# Minibinder replacements against a pyridoxamine 5'-phosphate oxidase domain protein

The target is the pyridoxamine 5'-phosphate oxidase N-terminal domain-containing protein from Actinomycetes.

Target sequence: MTAEAAFVPIRAALAEAADYWVCTVRADGRPHTVPVWGVWWRDSLVFSTVGGSVKARNLRGNARASVHLSSAQEVVILDGTAAEVTDEAELAEIGALFDAKYAGGAAGSYDLVTARQHGMAICAVRAEVVRQWTSDDMFRSRRFSFAADGSLSLAEAGLPAVAEQVA

Starting binder sequence: SKERKKKIMDAVEEEFEKLFKRAIDEPHLDPPLVHQYIKVLKLREEVEKSGKIDEKTLIKLLKEILKELGVEEIIDKVLKRVS

Predicted complex (target, then binder):
């Protein structure tokens, strides 16, 4: 199975989740973990926030972030690097995803260009590594690595030869 | 009038500034506040550009936004300030 094929259901889970936990690092090294609403766009988890929020300020000082879904039983964890989205065409694409997800599909509801003009920040956490496992099969975890050119590789952790695992 | 509608929008945005300041220390408030504030920005744009939305409809829509946040009473504060 290719890395891309294996990532399809994980991408769906990231795209379909209603909310996410975002972990950022303060200037003094203390972690900060908060919920966000967001969308999956171009191998990034994108969320909006007030520009003065602790998470937005943290990301300006240290762009490294971790994002995870809500379940500790069906785990998806994304590690990556954040950037603010400023390009108007990109903001329009992201806004349409927010419209579909949070505004019942009402086109133009999430005008992110205007939101940015009024002090909101649109943060995209570009995936560098995604880890996935389920609690009922935790020794078969998956680690997806995203290259700078967008290519994806997969390392699967597993148990040694299966015969010895039957007790 | 258009000018009264603009004053209503100014006062609502002042109240949202207070809510966003609170969200700095209560971060669980940030996503629902951003969600509703984007609607406020859309209404502001309608007031500024077209001016066609009547005041009664504007107040009704603002009440709905504030009700979703559980703070519908803010509209009464706003209306007293602009009267």
């Amino acid at each position: 199975m290719t890395a891309e094929a294996a990532f399809v259901p994980i991408r769906a889970a990231l795209a379909e989740a209603a909310d996410y936990w975002v972990c950022t690092v303060r200037a003094d090294g203390r972690p900060h973990t908060v919920p966000v609403w967001g969308v999956w766009w171009r191998d990034s988890l994108v969320f909006s926030t007030v520009g003065g929020s602790v998470k937005a300020r943290n990301l300006r000082g240290n762009a490294r972030a971790s994002v995870h879904l809500s379940s500790a039983q069906e785990v998806v964890i994304l590690d990556g690097t954040a950037a603010e989205v400023t390009d108007e065409a990109e903001l329009a694409e992201i806004g349409a995803l927010f419209d579909a997800k949070y505004a019942g599909g009402a086109a133009g509801s999430y005008d992110l260009v205007t939101a940015r003009q009024h002090g909101m920040a649109i943060c995209a956490v570009r995936a560098e590594v995604v880890r996935q496992w389920t609690s009922d099969d935790m020794f078969r975890s998956r680690r997806f690595s995203f290259a700078a050119d967008g290519s994806l590789s997969l390392a699967e952790a597993g148990l040694p030869a299966v015969a010895e695992q039957v007790a | 009038s258009k000018e009264r509608k603009k004053k209503i929008m100014d006062a609502v945005e002042e109240e949202f500034e207070k809510l966003f300041k609170r969200a700095i220390d209560e971060p669980h408030l940030d996503p629902p506040l951003v969600h509703q504030y984007i609607k406020v920005l859309k209404l502001r744009e309608e007031v500024e550009k077209s001016g066609k939305i009547d005041e009664k409809t504007l107040i009704k829509l603002l009440k709905e936004i504030l009700k979703e946040l559980g703070v519908e009473e803010i509209i009464d504060k706003v209306l007293k300030r602009v009267s």

All structures and binding outcomes here are computed predictions, not measurements.

## Round 1: F to M at position 20

Binder F20, in helix 1, rests against target V50 and M120. In the modelled complex, the replacement is a strongly affinity-enhancing change, and it becomes the running best.

M20 stays against V50, while binder I24, D30 and I38 gain contacts with target G52, V50 and A115, respectively. A flexible nonpolar chain may let the helices settle more closely than the rigid ring allows.

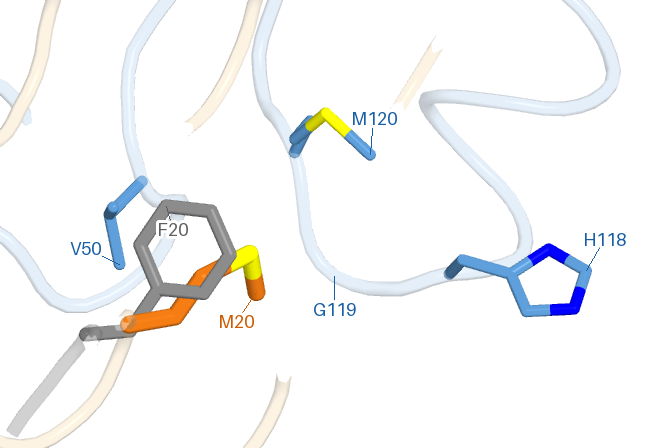
F to M at position 20, with the old side chain gray, the new one orange, and target V50, H118, G119 and M120 blue. In every panel, a dashed line is a polar contact in that particular model; the discussion ignores those that don't recur across predictions.

## Round 2: P to I at position 32

Binder P32, early in helix 2, touches target W37. The variant is predicted to bind worse and is dropped.

I32 still touches W37, so the contacts do not explain the loss. Proline often suits the first turn of a helix and may shape it better than isoleucine.

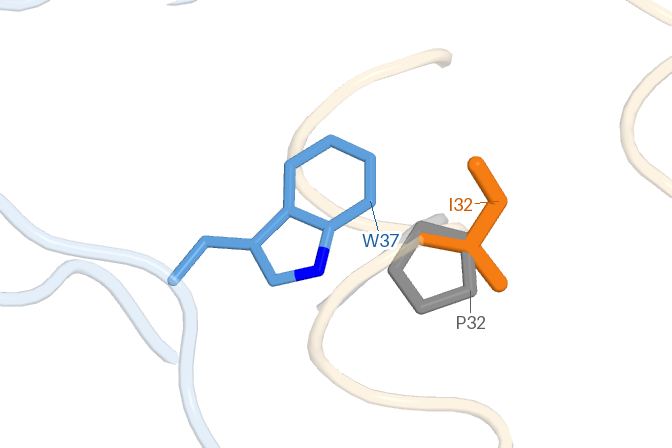
P to I at position 32, beside target W37.

## Round 3: L to K at position 41

Binder L41, in helix 2, lies against target T114 and H118. The variant is expected to bind far less avidly than the running best.

It cannot be placed reliably on the target, so its contacts are unknown. Partly burying a charge where leucine sits is a plausible cost.

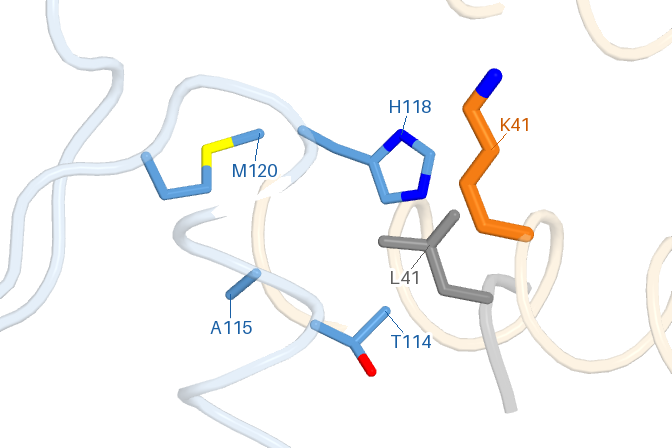
L to K at position 41, with target T114, A115, H118 and M120.

## Round 4: H to K at position 35

Binder H35, in helix 2, nestles among target W37, Y102 and Y110 and hydrogen-bonds to Y110. If lysine takes its place, binding is predicted to be much poorer.

No dependable bound arrangement emerges. This aromatic cluster probably prefers a flat, largely neutral ring to a flexible, charged chain.

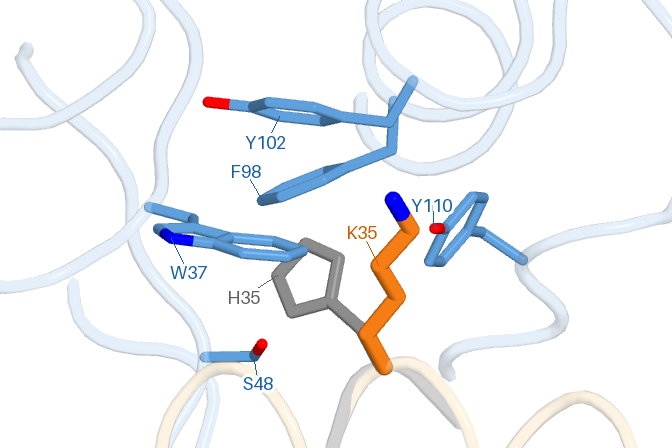
H to K at position 35, with target W37, F98, Y102 and Y110.

## Round 5: H to E at position 35

The running best still has H35 against target W37, Y102 and Y110. For the binder in complex, glutamate is computed to be a strongly affinity-reducing change.

E35 keeps the W37 and Y110 contacts, including the hydrogen bond, but loses Y102. That bond alone seems insufficient: ring packing and the cost of burying either charge may also matter.

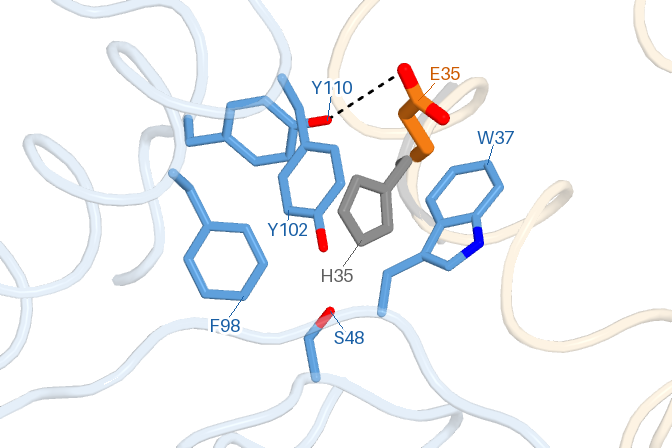
H to E at position 35, with target W37, F98, Y102 and Y110.

## Round 6: L to Y at position 41

Binder L41 meets T114 and H118 on a target helix. The tyrosine variant is dropped, with far worse predicted binding.

Y41 touches the same residues, leaving no clear explanation in the contacts. Its larger, stiffer ring may fit poorly in a space suited to leucine.

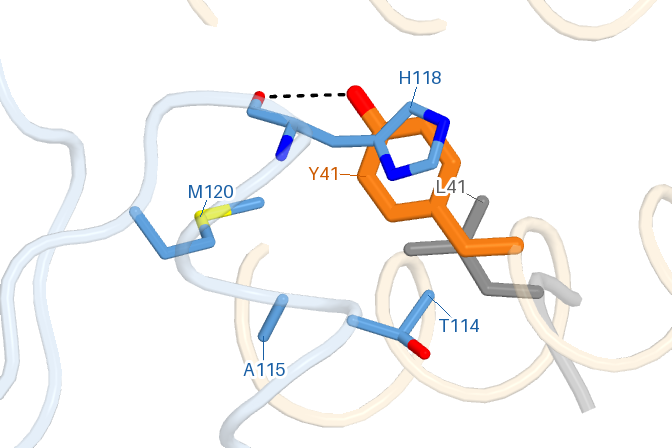
L to Y at position 41, with target T114, A115, H118 and M120.

## Round 7: V to R at position 34

Binder V34, in helix 2, is tucked against target S48, T49 and M120. The variant is expected to bind much less avidly than the running best.

Its position on the target is uncertain. Arginine is probably too long and too polar for the space valine fills against these strand residues.

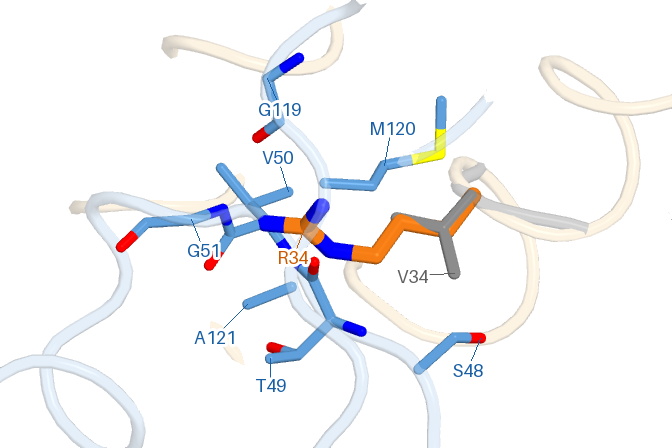
V to R at position 34, overlaid on the earlier design's pose, with target S48, T49, V50 and M120.

## Round 8: I to A at position 24

Binder I24, in helix 1, covers G52 in a target loop. If alanine is put here, predicted binding is poorer.

A24 forms a backbone-to-backbone hydrogen bond with target V54 but gives up the G52 contact. The bond apparently does not repay the lost nonpolar packing.

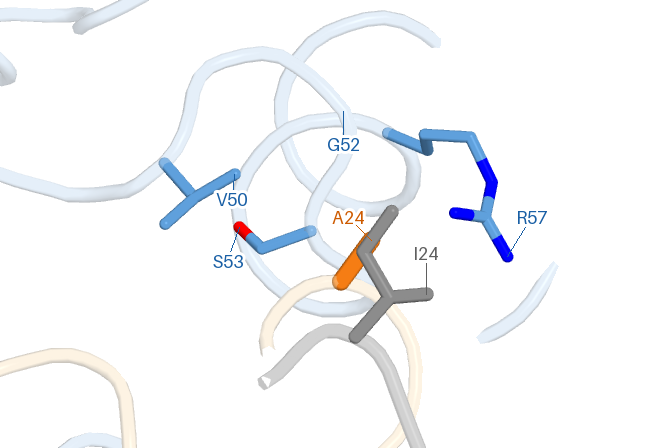
I to A at position 24, with target V50, G52, S53 and R57.

## Round 9: Y to P at position 37

Binder Y37, within helix 2, leans on target M120. The replacement is predicted to reduce affinity sharply.

The complex is too uncertain to assign new contacts. Proline removes the aromatic surface and lacks a backbone NH, so it probably also distorts the main binding helix.

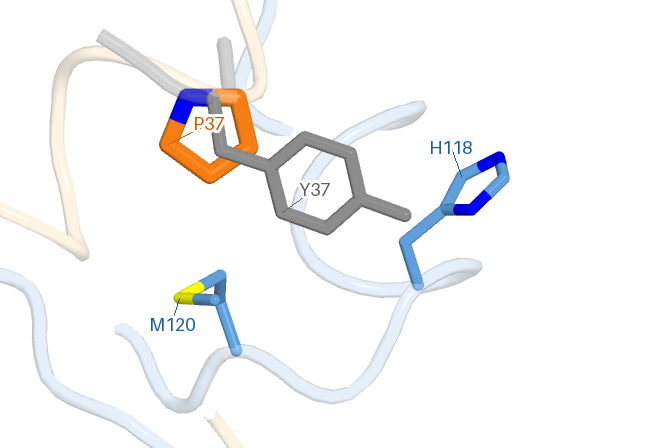
Y to P at position 37, with target H118 and M120.

## Round 10: P to Q at position 31

Binder P31, early in helix 2, sits against target V36 and W37. The variant is a keeper, predicted to bind better, and Q31 joins M20 in the running best.

Q31 preserves that packing and adds hydrogen bonds to the backbone of target W37 and S48. Elsewhere, binder Y37 and K42 gain packing with target H118 and G108, respectively, while binder P27 leaves target V34. The gain plausibly comes from glutamine's amide pairing with backbone groups that proline's ring cannot satisfy.

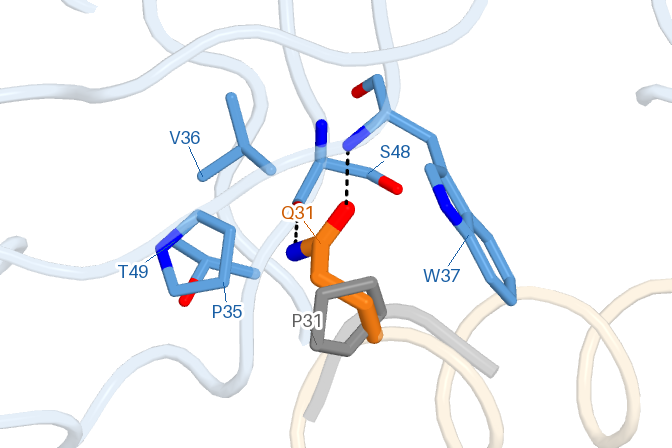
P to Q at position 31, with target V36, W37 and S48.

## Round 11: K to H at position 42

Binder K42, in helix 2, touches target G108 and hydrogen-bonds to its backbone. The variant is expected to bind about as well as the running best, which keeps K42.

H42 retains the hydrogen bond and shifts its packing to target S109. Either side chain seems able to supply a donor to this loop.

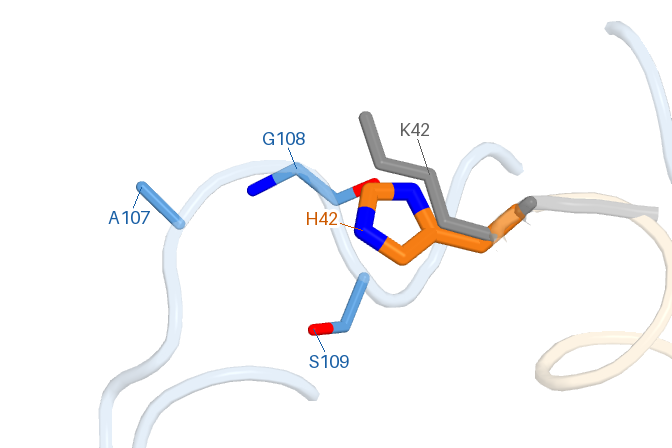
K to H at position 42, with target A107, G108 and S109.

## Round 12: E to H at position 68

Binder E68, in helix 3, has no consistent contact with the target. With histidine here, predicted binding is comparable, and E68 stays.

H68 makes no lasting contact either, which probably explains the indifference.

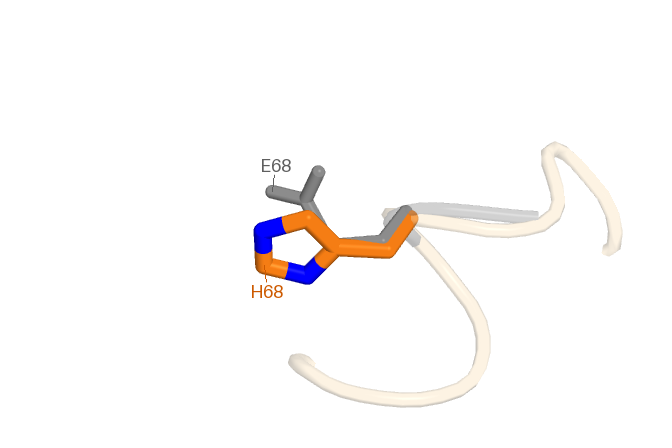
E to H at position 68, with no target residue near enough to draw.

## Round 13: K to G at position 42

Binder K42 reaches the target loop at G108, bonding to its backbone. In the modelled complex, glycine is an affinity-reducing change.

G42 only grazes target G108 and S109, and the hydrogen bond disappears. Since histidine keeps that bond and is tolerated, its loss is a likely cause, though glycine may also loosen the helix.

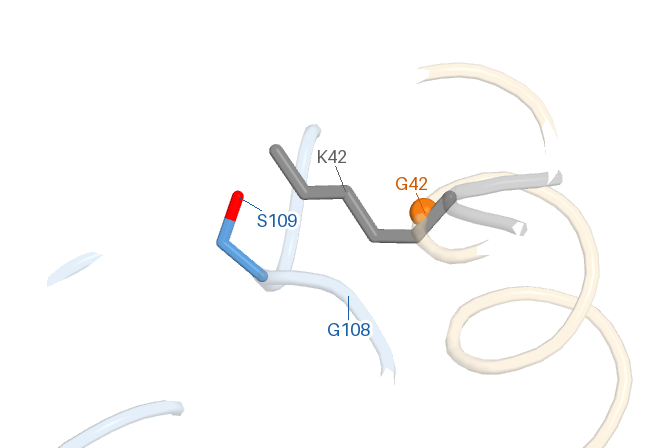
K to G at position 42, with target G108 and S109.

## Round 14: D to E at position 30

Binder D30, in helix 2, fits against target T49 and V50, hydrogen-bonds to T49 and the V50 backbone, and forms a salt bridge with target K55. The variant is predicted to bind far worse and is dropped.

No trustworthy placement is found. Because the charge is unchanged, the extra methylene may push the carboxylate out of register with its partners.

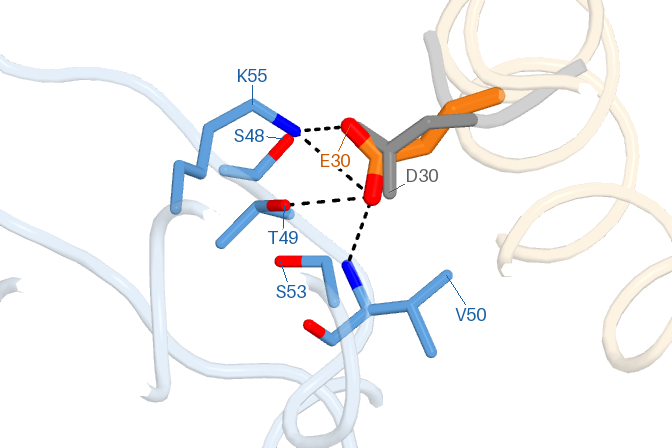
D to E at position 30, with target T49, V50 and K55.

## Round 15: E to Y at position 13

Binder E13, in helix 1, only brushes target H118. The variant is expected to bind far less avidly than the running best.

Y13 lies against H118 and hydrogen-bonds to it, but binder M20, V34 and H35 lose contact with target G119, S48 and Y102, respectively. The bulky ring at the edge may lever the binder away from more valuable central contacts.

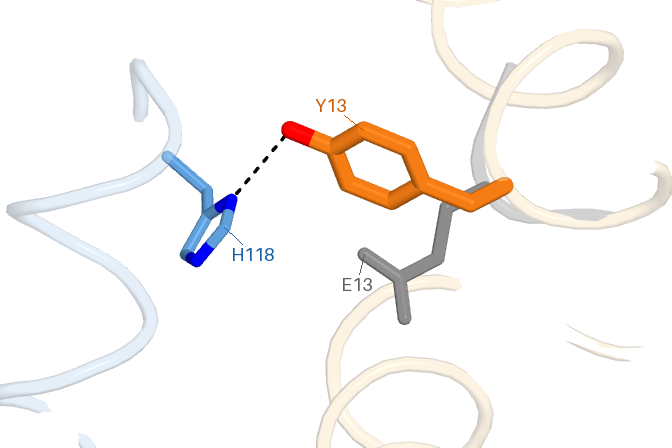
E to Y at position 13, beside target H118.

## Round 16: L to M at position 41

Binder L41 remains against target T114 and H118. If methionine is substituted, binding is predicted to be poorer, so leucine stays.

M41 keeps those contacts and adds target A115, so lost contacts do not account for the result. Methionine costs less than lysine or tyrosine, suggesting that this patch prefers a medium-sized nonpolar chain, particularly one of leucine's shape.

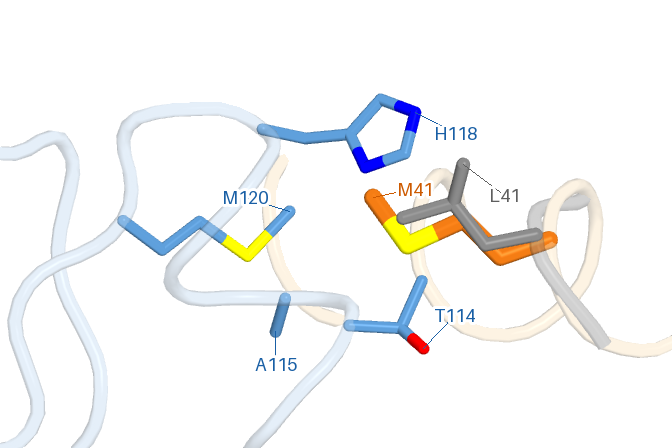
L to M at position 41, with target T114, A115, H118 and M120.

## The overall best design

The best design carries F to M at position 20 and P to Q at position 31. It is predicted to bind far better than the start, with a confidently modelled interface.

Final binder sequence: SKERKKKIMDAVEEEFEKLMKRAIDEPHLDQPLVHQYIKVLKLREEVEKSGKIDEKTLIKLLKEILKELGVEEIIDKVLKRVS

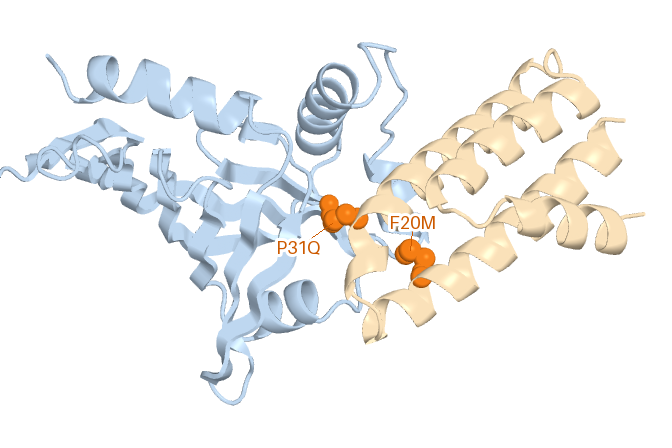
The whole final complex, with the target pale blue, the binder pale orange, and the changed side chains M20 and Q31 as orange spheres.

## What this target wants from a binder

The predictions favor an interface carried mainly by binder helix 2, with well-placed polar groups. These are aspartate at 30 for target T49, V50 and K55, glutamine at 31 for the target backbone at W37 and S48, and histidine at 35 among target W37, F98, Y102 and Y110. Position 42 suits a donor, lysine or histidine, that reaches target G108.

Around these, the predictions favor closely fitted packing: proline at 32 on target W37, compact valine at 34 against the target strands, tyrosine at 37 on target H118 and M120, and leucine at 41 on target T114 and H118. Helix 1 contributes flexible methionine at 20 near target V50 and isoleucine at 24 over target G52.

They disfavor charged replacements at binder positions 34, 35 and 41, large rings at 13, 20 and 41, a longer acid at 30, proline at 37, and very small residues at 24 and 42. An added contact need not improve predicted binding, especially when existing packing is given up to make it.